A phenylalanine on one of the strands is the most distinctive residue of this site on the target, a YbaB/EbfC family DNA-binding protein from Streptomyces. Nearby lie a tyrosine, an arginine and a helix lined with leucines. The starting design was a 75-residue minibinder.

Target sequence: MVQLEQAREQAHRTQQALAEVSATATSRDRMVSATVDAQGAVTGLKFHSTRYRSMAAAELSAALLDTIRQAQDEATAQVSQLLQPVMPGGLDLGDALGGRGDLSEMLDAFTHGSLPGQRG

Starting binder: GSDEFDFDDADFGREDIELIRDAFAEMIDKVDPATGRGLLRALARLGIDYVDDDDDRRYLLDAVDELRERWERRQ

The predicted pose of the binder on its target:
Amino acid sequence: MVQLEQAREQAHRTQQALAEVSATATSRDRMVSATVDAQGAVTGLKFHSTRYRSMAAAELSAALLDTIRQAQDEATAQVSQLLQPVMPGGLDLGDALGGRGDLSEMLDAFTHGSLPGQRG
Amino acid sequence: GSDEFDFDDADFGREDIELIRDAFAEMIDKVDPATGRGLLRALARLGIDYVDDDDDRRYLLDAVDELRERWERRQ
Repeated sequence: MVQLEQAREQAHRTQQALAEVSATATSRDRMVSATVDAQGAVTGLKFHSTRYRSMAAAELSAALLDTIRQAQDEATAQVSQLLQPVMPGGLDLGDALGGRGDLSEMLDAFTHGSLPGQRG
Repeated sequence: GSDEFDFDDADFGREDIELIRDAFAEMIDKVDPATGRGLLRALARLGIDYVDDDDDRRYLLDAVDELRERWERRQ
């Protein structure tokens, strides 16, 4: 009984910490910043200058995608740090998160109480 | 050093909205569905947070709906 209550409290604290994950990256020319959550979903964009007015749409698109990818990489690092202490039993979180899209799969597994790899 | 430019008031107008809409239209075809949904939500949030003029904000939100409908038909 106590072990179940302790596990439930630890999961709740980890879920609260995951809900606080917010990673922001800024483009090289400092024109735009992108913010993402623990799942890598874009939650915000902020333009810091009007430099985009001199860019073609495809050029601006590429700059935005690059900035978003940088923010997603930072979110993955933050999530990895939060999940590492609650992943006992020899699972190497670095290996599991080394592939593309692994963050979403790890979060799904944690939320559903299963170990890695299941997408609906 | 140089200060950040802040998008207050008159700097974020109809021409800016049209350019950003075109960039998002280019971008949304190059991403996975989960990222695409986040981008459409972020564009709508831009209109809510940074566009003061009601007509311009409505224009942007209508553009988001149009992009969403087109994009969802392709999924």

All structures were computed, and every effect described here comes from a model's assessment of the interface rather than from a measurement.

At the start, the binder's first helix laid Ala23, Phe24 and Met27 against the target's Leu60, Leu64 and Leu65, while its Asp16 formed a salt bridge with the target's Arg53. From the preceding loop, the binder's Phe7 reached the target's Phe47. This design served as the current lead until a mutant outranked it.

## Mutant 1: position 24

Phe24→Lys, in the binder's first helix, was predicted to bind far worse. The phenyl ring had rested against the target's Leu45 and Leu64, bridging a strand and a helix. With lysine there, the model could not place the binder reliably. The likely reason is that a broad nonpolar surface was replaced by a flexible chain whose charge the leucines could not compensate.

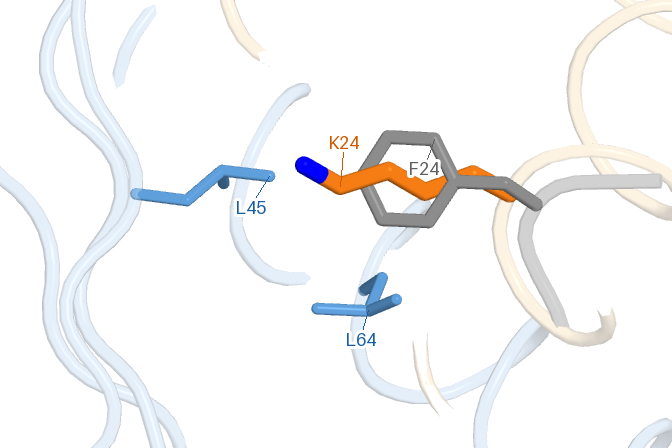
Phe24→Lys beside the target's Leu45 and Leu64, with the old side chain in gray, the new one in orange and target residues in blue. In every panel, a dashed line is a polar contact in that particular model; the discussion ignores those that don't recur across predictions.

## Mutant 2: position 6

Asp6→Glu left the ranking essentially unchanged. In the binder's opening loop, the aspartate had only grazed the target's Lys46 and His48. The glutamate made a backbone-to-backbone hydrogen bond with the target's Phe47, and the binder's Lys30 gained a hydrogen bond involving backbone with the target's Arg69. Neither addition brought a clear benefit, and the mutation was not kept.

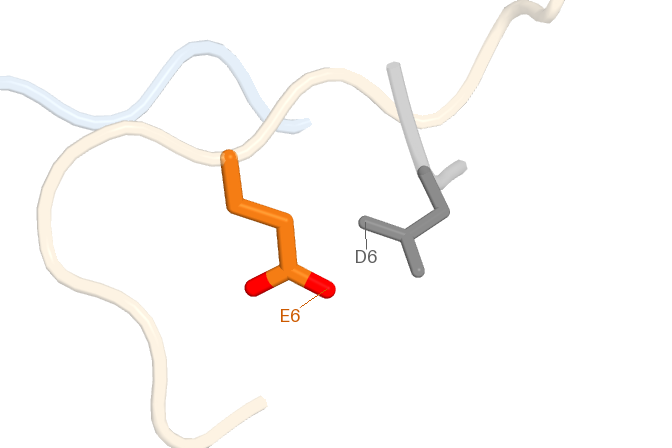
Asp6→Glu, with the old binder laid onto the new pose and no target residue close enough to be drawn.

## Mutant 3: positions 7, 23 and 27

Together, Phe7→Leu, Ala23→Ser and Met27→Arg gave what was expected to be a much weaker binder. The binder's Phe7 had leaned on the target's Phe47, and Ala23 on its Leu60. Met27 had covered the target's Leu64 and Leu65 and shared a backbone hydrogen bond with its Ser61. No dependable complex emerged for the mutant. Bringing a hydroxyl and a charge onto the leucine surface was plausibly costly, but the loss of the aromatic ring could also have contributed.

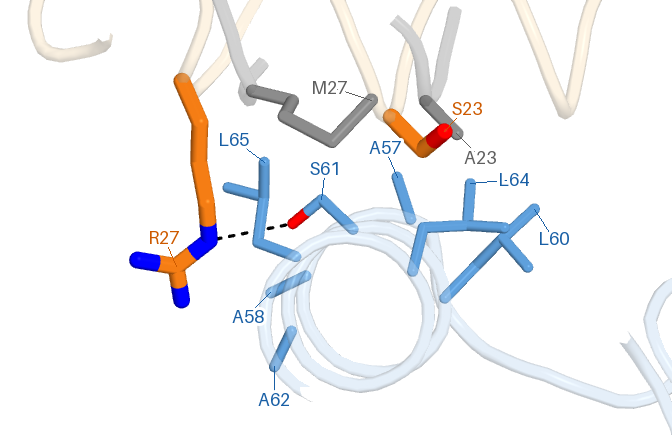
Met27→Arg and Ala23→Ser, with target residues including Leu60, Ser61, Leu64 and Leu65.

## Mutant 4: position 19

With Leu19→Phe, the design was predicted to bind about as well as the current lead. Both side chains, projecting from the first helix, lay against the target's Tyr52 and Arg53, and the binder's Phe7 picked up a contact with the target's His48. The position apparently had room for a ring but gained nothing from it, so leucine stayed.

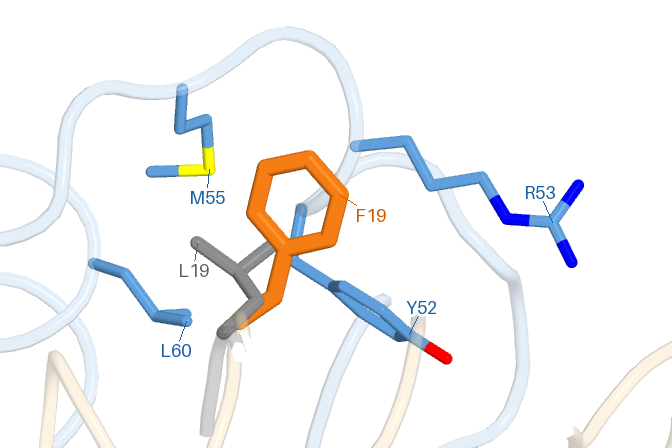
Leu19→Phe near the target's Tyr52, Arg53, Met55 and Leu60.

## Mutant 5: position 20

Ile20→Val ranked about level with the current lead. The isoleucine, also in the first helix, had touched the target's Phe47 and Tyr52, whereas the shorter valine merely brushed its Leu60. Meanwhile the binder's Phe12 settled against the target's Tyr52, and Phe7 against its His48. These loop contacts may have made up for the missing methyl group, but there was no net gain and isoleucine was retained.

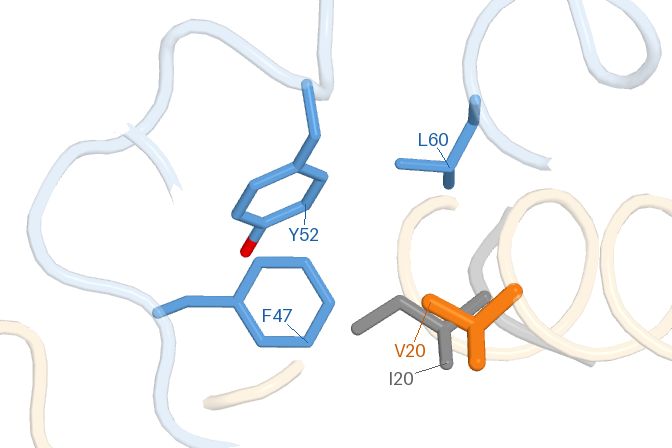
Ile20→Val among the target's Phe47, Tyr52 and Leu60.

## Mutant 6: positions 5, 26 and 39

The combination of Phe5→Tyr, Glu26→Lys and Leu39→Gln ranked far lower. The binder's loop residue 5 lost its faint contact with the target's Phe47. In the first helix, Glu26 had lain along the target's Ala57 and Ser61, and the lysine shifted to Ala57 and Ala58. In the second helix, Leu39 had skimmed the target's Val42 and Ile68, while the glutamine sat against Ile68. These modest changes did not account for so large a drop. The charge reversal and the polar amide beside an isoleucine were both suspects, though neither was tested alone.

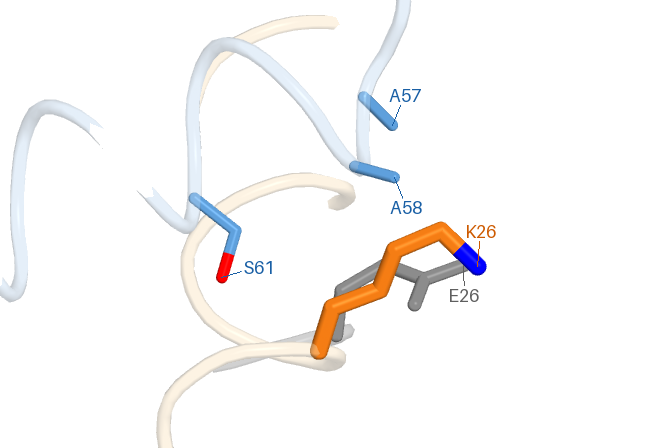
Glu26→Lys alongside the target's Ala57, Ala58 and Ser61.

## Mutant 7: position 5

Phe5→Leu made no appreciable difference to predicted binding. This binder loop residue traded a glancing contact with the target's Phe47 for an equally light one with its His48. The ring therefore seemed to contribute little from the fringe of the interface. The current lead was unchanged.

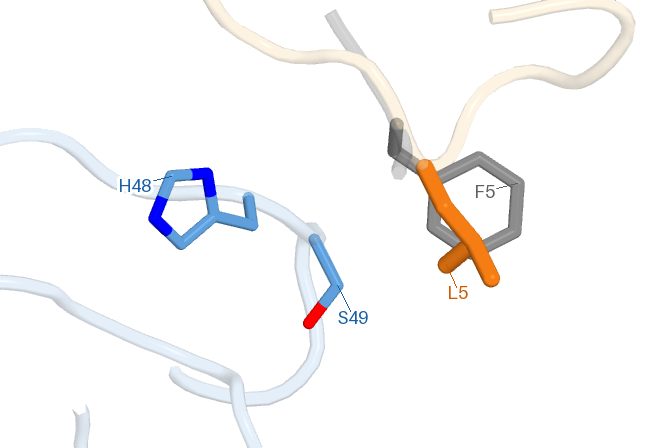
Phe5→Leu near the target's His48 and Ser49.

## Mutant 8: positions 5, 22 and 23

A mutant carrying Phe5→His, Asp22→Pro and Ala23→Leu was predicted to bind much worse. The binder's Phe5 and Asp22 had been marginal, just reaching the target's Phe47 and Ala57 respectively, while Ala23 sat against its Leu60. The mutant's position on the target was too uncertain to interpret. Proline lacks the amide hydrogen needed within a helix and may have distorted this one, and leucine may have crowded the space that alanine occupied. The separate effects could not be resolved.

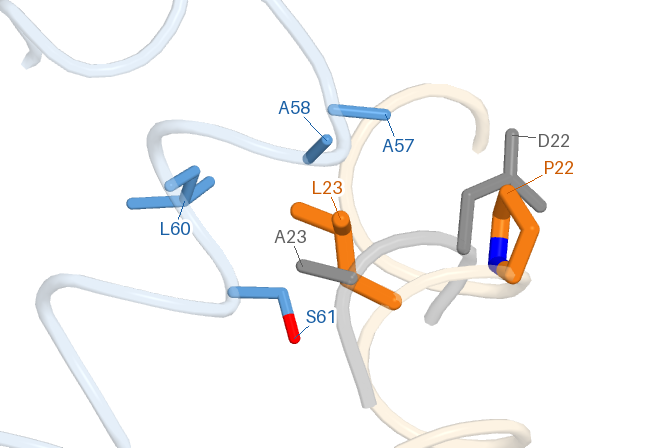
Ala23→Leu and Asp22→Pro opposite the target's Ala57, Ala58, Leu60 and Ser61.

## Mutant 9: position 46

Leu46→Lys, in the binder's second helix, was expected to be a weaker binder. Neither side chain kept a consistent contact with the target. The binder even gained backbone hydrogen bonds, from Ala23 to the target's Ser61 and from Lys30 to its Arg69, so the contacts did not explain the decline. Leucine may have helped the binder's own packing, which a charged residue would do less well.

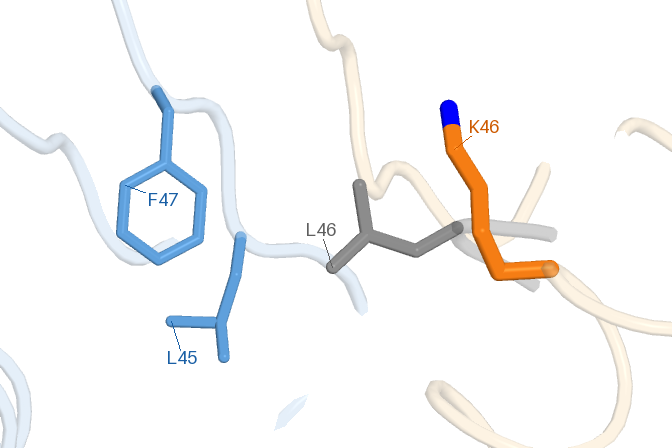
Leu46→Lys near the target's Leu45 and Phe47.

## Mutant 10: positions 26, 30 and 39

Glu26→Asp, Lys30→Ile and Leu39→Arg sent the design far down the ranking. The binder's Glu26 had met the target's Ala57 and Ser61, Lys30 had lain over its Leu65, and Leu39 had lightly touched its Val42 and Ile68. The model found no convincing arrangement for the mutant. Aspartate has less reach than glutamate and is a poorer helix former, while arginine brought charge toward nonpolar residues. As in mutant 6, positions 26 and 39 changed together, so neither could be singled out.

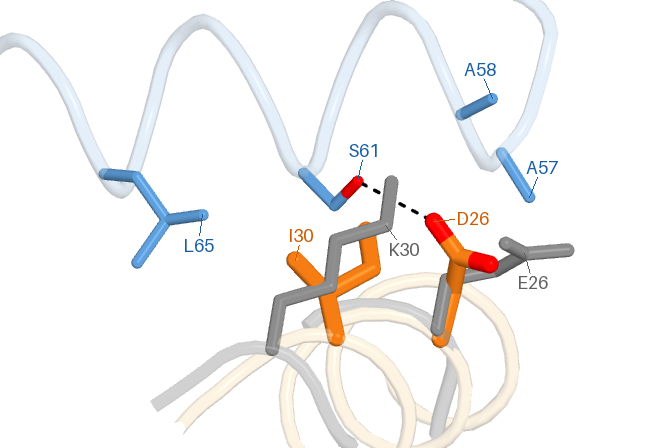
Glu26→Asp and Lys30→Ile with the target's Ala57, Ala58, Ser61 and Leu65.

## Mutant 11: positions 16, 22 and 24

Asp16→Glu, Asp22→Tyr and Phe24→Leu, all in the first helix, yielded a design predicted to bind far worse. The binder's Asp16 had rested on the target's Tyr52 while pairing with its Arg53, Asp22 had grazed its Ala57, and Phe24 had spanned its Leu45 and Leu64. No trustworthy pose remained. Charge at 16 and hydrophobicity at 24 were both preserved, which hinted that side-chain length and shape mattered too, although the bulky new tyrosine could equally have been responsible.

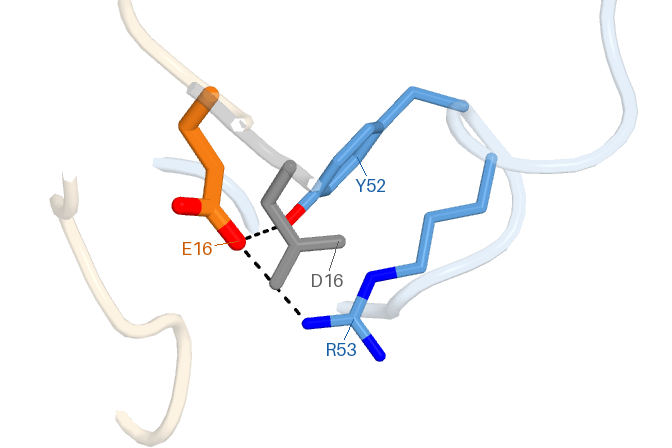
Asp16→Glu next to the target's Tyr52 and Arg53.

## Mutant 12: position 46

Leu46→Phe ranked lower than the current lead. Like the leucine before it, the ring formed no persistent contact with the target, leaving no direct explanation at the interface. Since lysine had also ranked lower here, hydrophobicity alone was evidently insufficient. Leucine's shape may simply have suited the second helix and its surroundings better in this design.

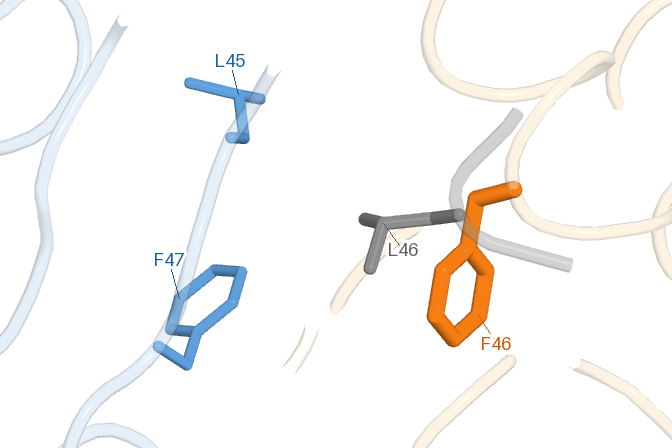
Leu46→Phe near the target's Leu45 and Phe47.

## Mutant 13: position 42

Ala42→Ile was predicted to bind better, and became the current lead. From the binder's second helix, the alanine had scarcely reached the target's Leu45. Isoleucine extended across the target's Val42, Thr43, Gly44 and Leu45. Because glycine has no side chain, this stretch of strand probably left room that a branched nonpolar residue could fill.

Other contacts appeared as well. The binder's Asp9 formed a salt bridge with the target's Arg53, Leu19 reached its Leu60, and Lys30 made a backbone hydrogen bond with its Arg69. The gain belonged to this one mutation, though some of it may have come from the whole binder settling differently.

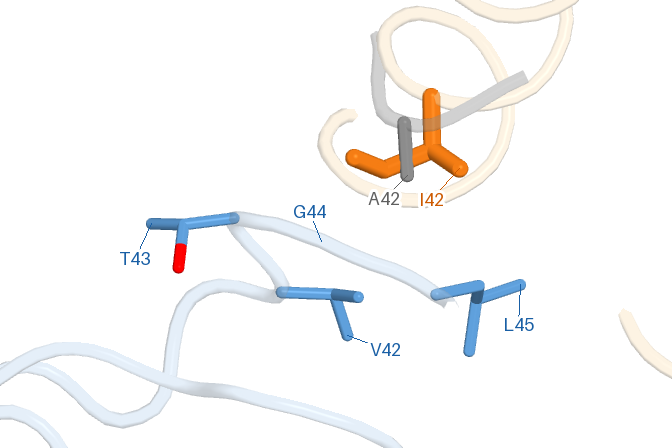
Ala42→Ile against the target's Val42, Thr43, Gly44 and Leu45.

## Mutant 14: positions 5, 11 and 45

Adding Phe5→Tyr, Asp11→Arg and Arg45→Gln to the Ile42 design produced what was expected to be a stronger binder, and all three were carried forward. In the current lead, the binder's Phe5 had lain against the target's Phe47, and its second-helix Arg45 had hydrogen-bonded to the backbone of the target's Thr43. Neither replacement held a regular target contact. Loop residue 11 kept its backbone hydrogen bond to the target's Arg53 despite the charge reversal, while the salt bridge from the binder's Asp9 disappeared.

The gains lay elsewhere: the binder's Phe12 and Leu46 closed onto the target's Phe47, and Phe7 onto its His48. Better burial of the Phe47 ring may have outweighed the lost polar contacts. No individual mutation could take the credit, and Phe5→Tyr had also been part of the much lower-ranked mutant 6.

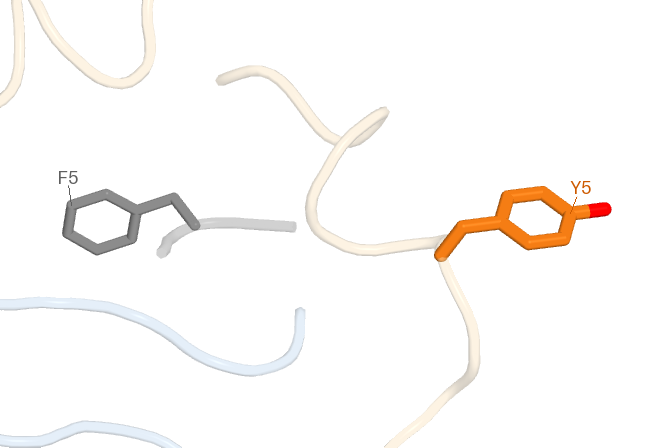
Phe5→Tyr, shown with the old binder superposed on the new pose and no target residue near enough to appear.

## Mutant 15: positions 10, 30 and 46

Ala10→Ile, Lys30→Glu and Leu46→Phe together ranked much the same as the current lead. In the loop, the binder's Ala10 had just touched the target's Thr50, whereas isoleucine spread over its Phe47, His48, Ser49 and Thr50. Phe46 added the target's Leu45 to the Phe47 contact that leucine had made. Against this, Glu30 only skimmed the target's Leu65 and Arg69, where lysine had rested firmly on Leu65. The binder's Phe7 also left the target's His48 and Ser49, and Glu26 left its Ser61. Gains and losses seemed to cancel, with Ile10 perhaps displacing Phe7, and none of the mutations was kept.

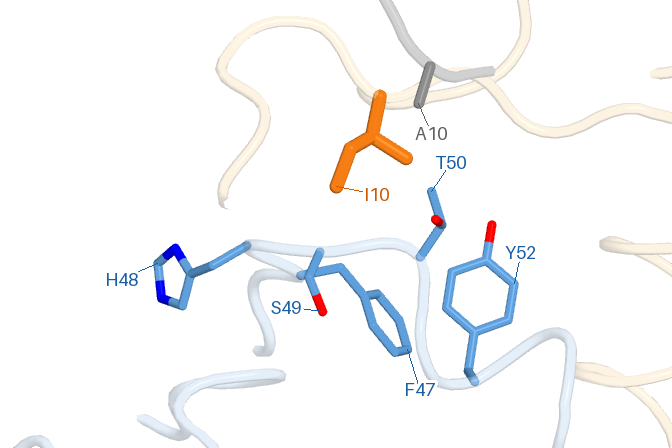
Ala10→Ile beside the target's Phe47, His48, Ser49, Thr50 and Tyr52.

## Mutant 16: positions 16, 27 and 50

With Asp16→Leu, Met27→Ile and Tyr50→Phe, the design was expected to be a far weaker binder. The binder's Asp16 had paired with the target's Arg53 beside Tyr52, and Met27 had stretched across its Ser61, Leu64 and Leu65. Tyr50, in the second helix, had both leaned on the target's Phe47 and hydrogen-bonded to its backbone. The mutant could not be docked with any certainty. It lacked the carboxylate and the hydroxyl behind those polar contacts, and had a stiff branched residue in place of flexible methionine. Any of these changes could have mattered.

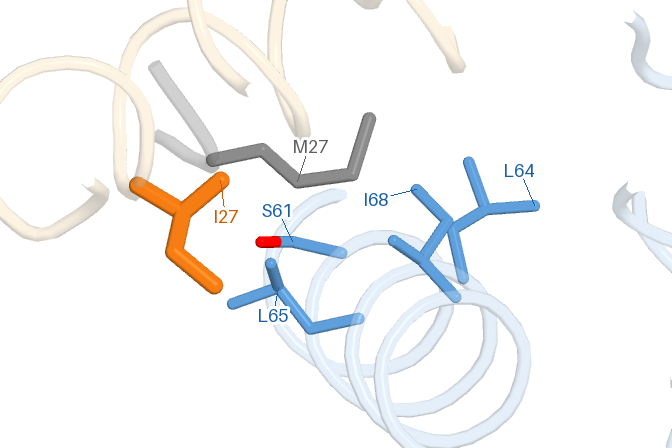
Met27→Ile near the target's Ser61, Leu64, Leu65 and Ile68, with the mutant laid onto the earlier design's pose.

## What the target wants

The best design overall was mutant 14, which carried Phe5→Tyr, Asp11→Arg, Ala42→Ile and Arg45→Gln. It ranked far higher than the start, and its interface was predicted with confidence.

Final binder: GSDEYDFDDARFGREDIELIRDAFAEMIDKVDPATGRGLLRILAQLGIDYVDDDDDRRYLLDAVDELRERWERRQ

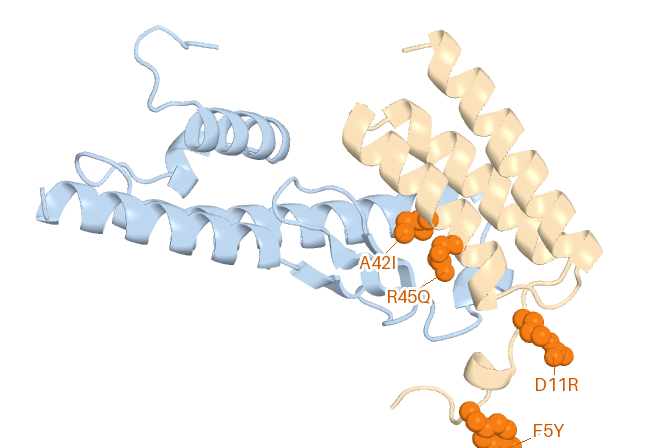
The whole final complex, with the target in pale blue, the binder in pale orange and the side chains that differ from the start as orange spheres.

The predictions favored a continuous nonpolar face covering the target's strand and leucine-rich helix. The clearest single-mutation evidence supported binder Phe24 against the target's Leu45 and Leu64, and a branched hydrophobic residue, isoleucine, at binder position 42 over the target's Val42 to Leu45. The binder's Phe12, Ile20, Leu46 and Tyr50 surrounded the target's Phe47, while its small Ala23 and flexible Met27 fitted along the target's helix.

Polar contacts bordered this face. The binder's Asp16 paired with the target's Arg53, Thr35 bonded to its Gln72, and Arg41 and Tyr50 bonded to the backbone of its Thr43 and Phe47 respectively. Binder positions 16, 23, 27 and 50 were only changed alongside others, so keeping them is a cautious inference, and 35 and 41 went untested.

Conservative changes at binder positions 5, 6, 19 and 20 were tolerated. The predictions argued against a charge at 24 and against replacing Leu46 on its own with lysine or phenylalanine. Less directly, they disfavored proline within the first helix and polar residues at 23, 27 and 39, which face the target's nonpolar side chains.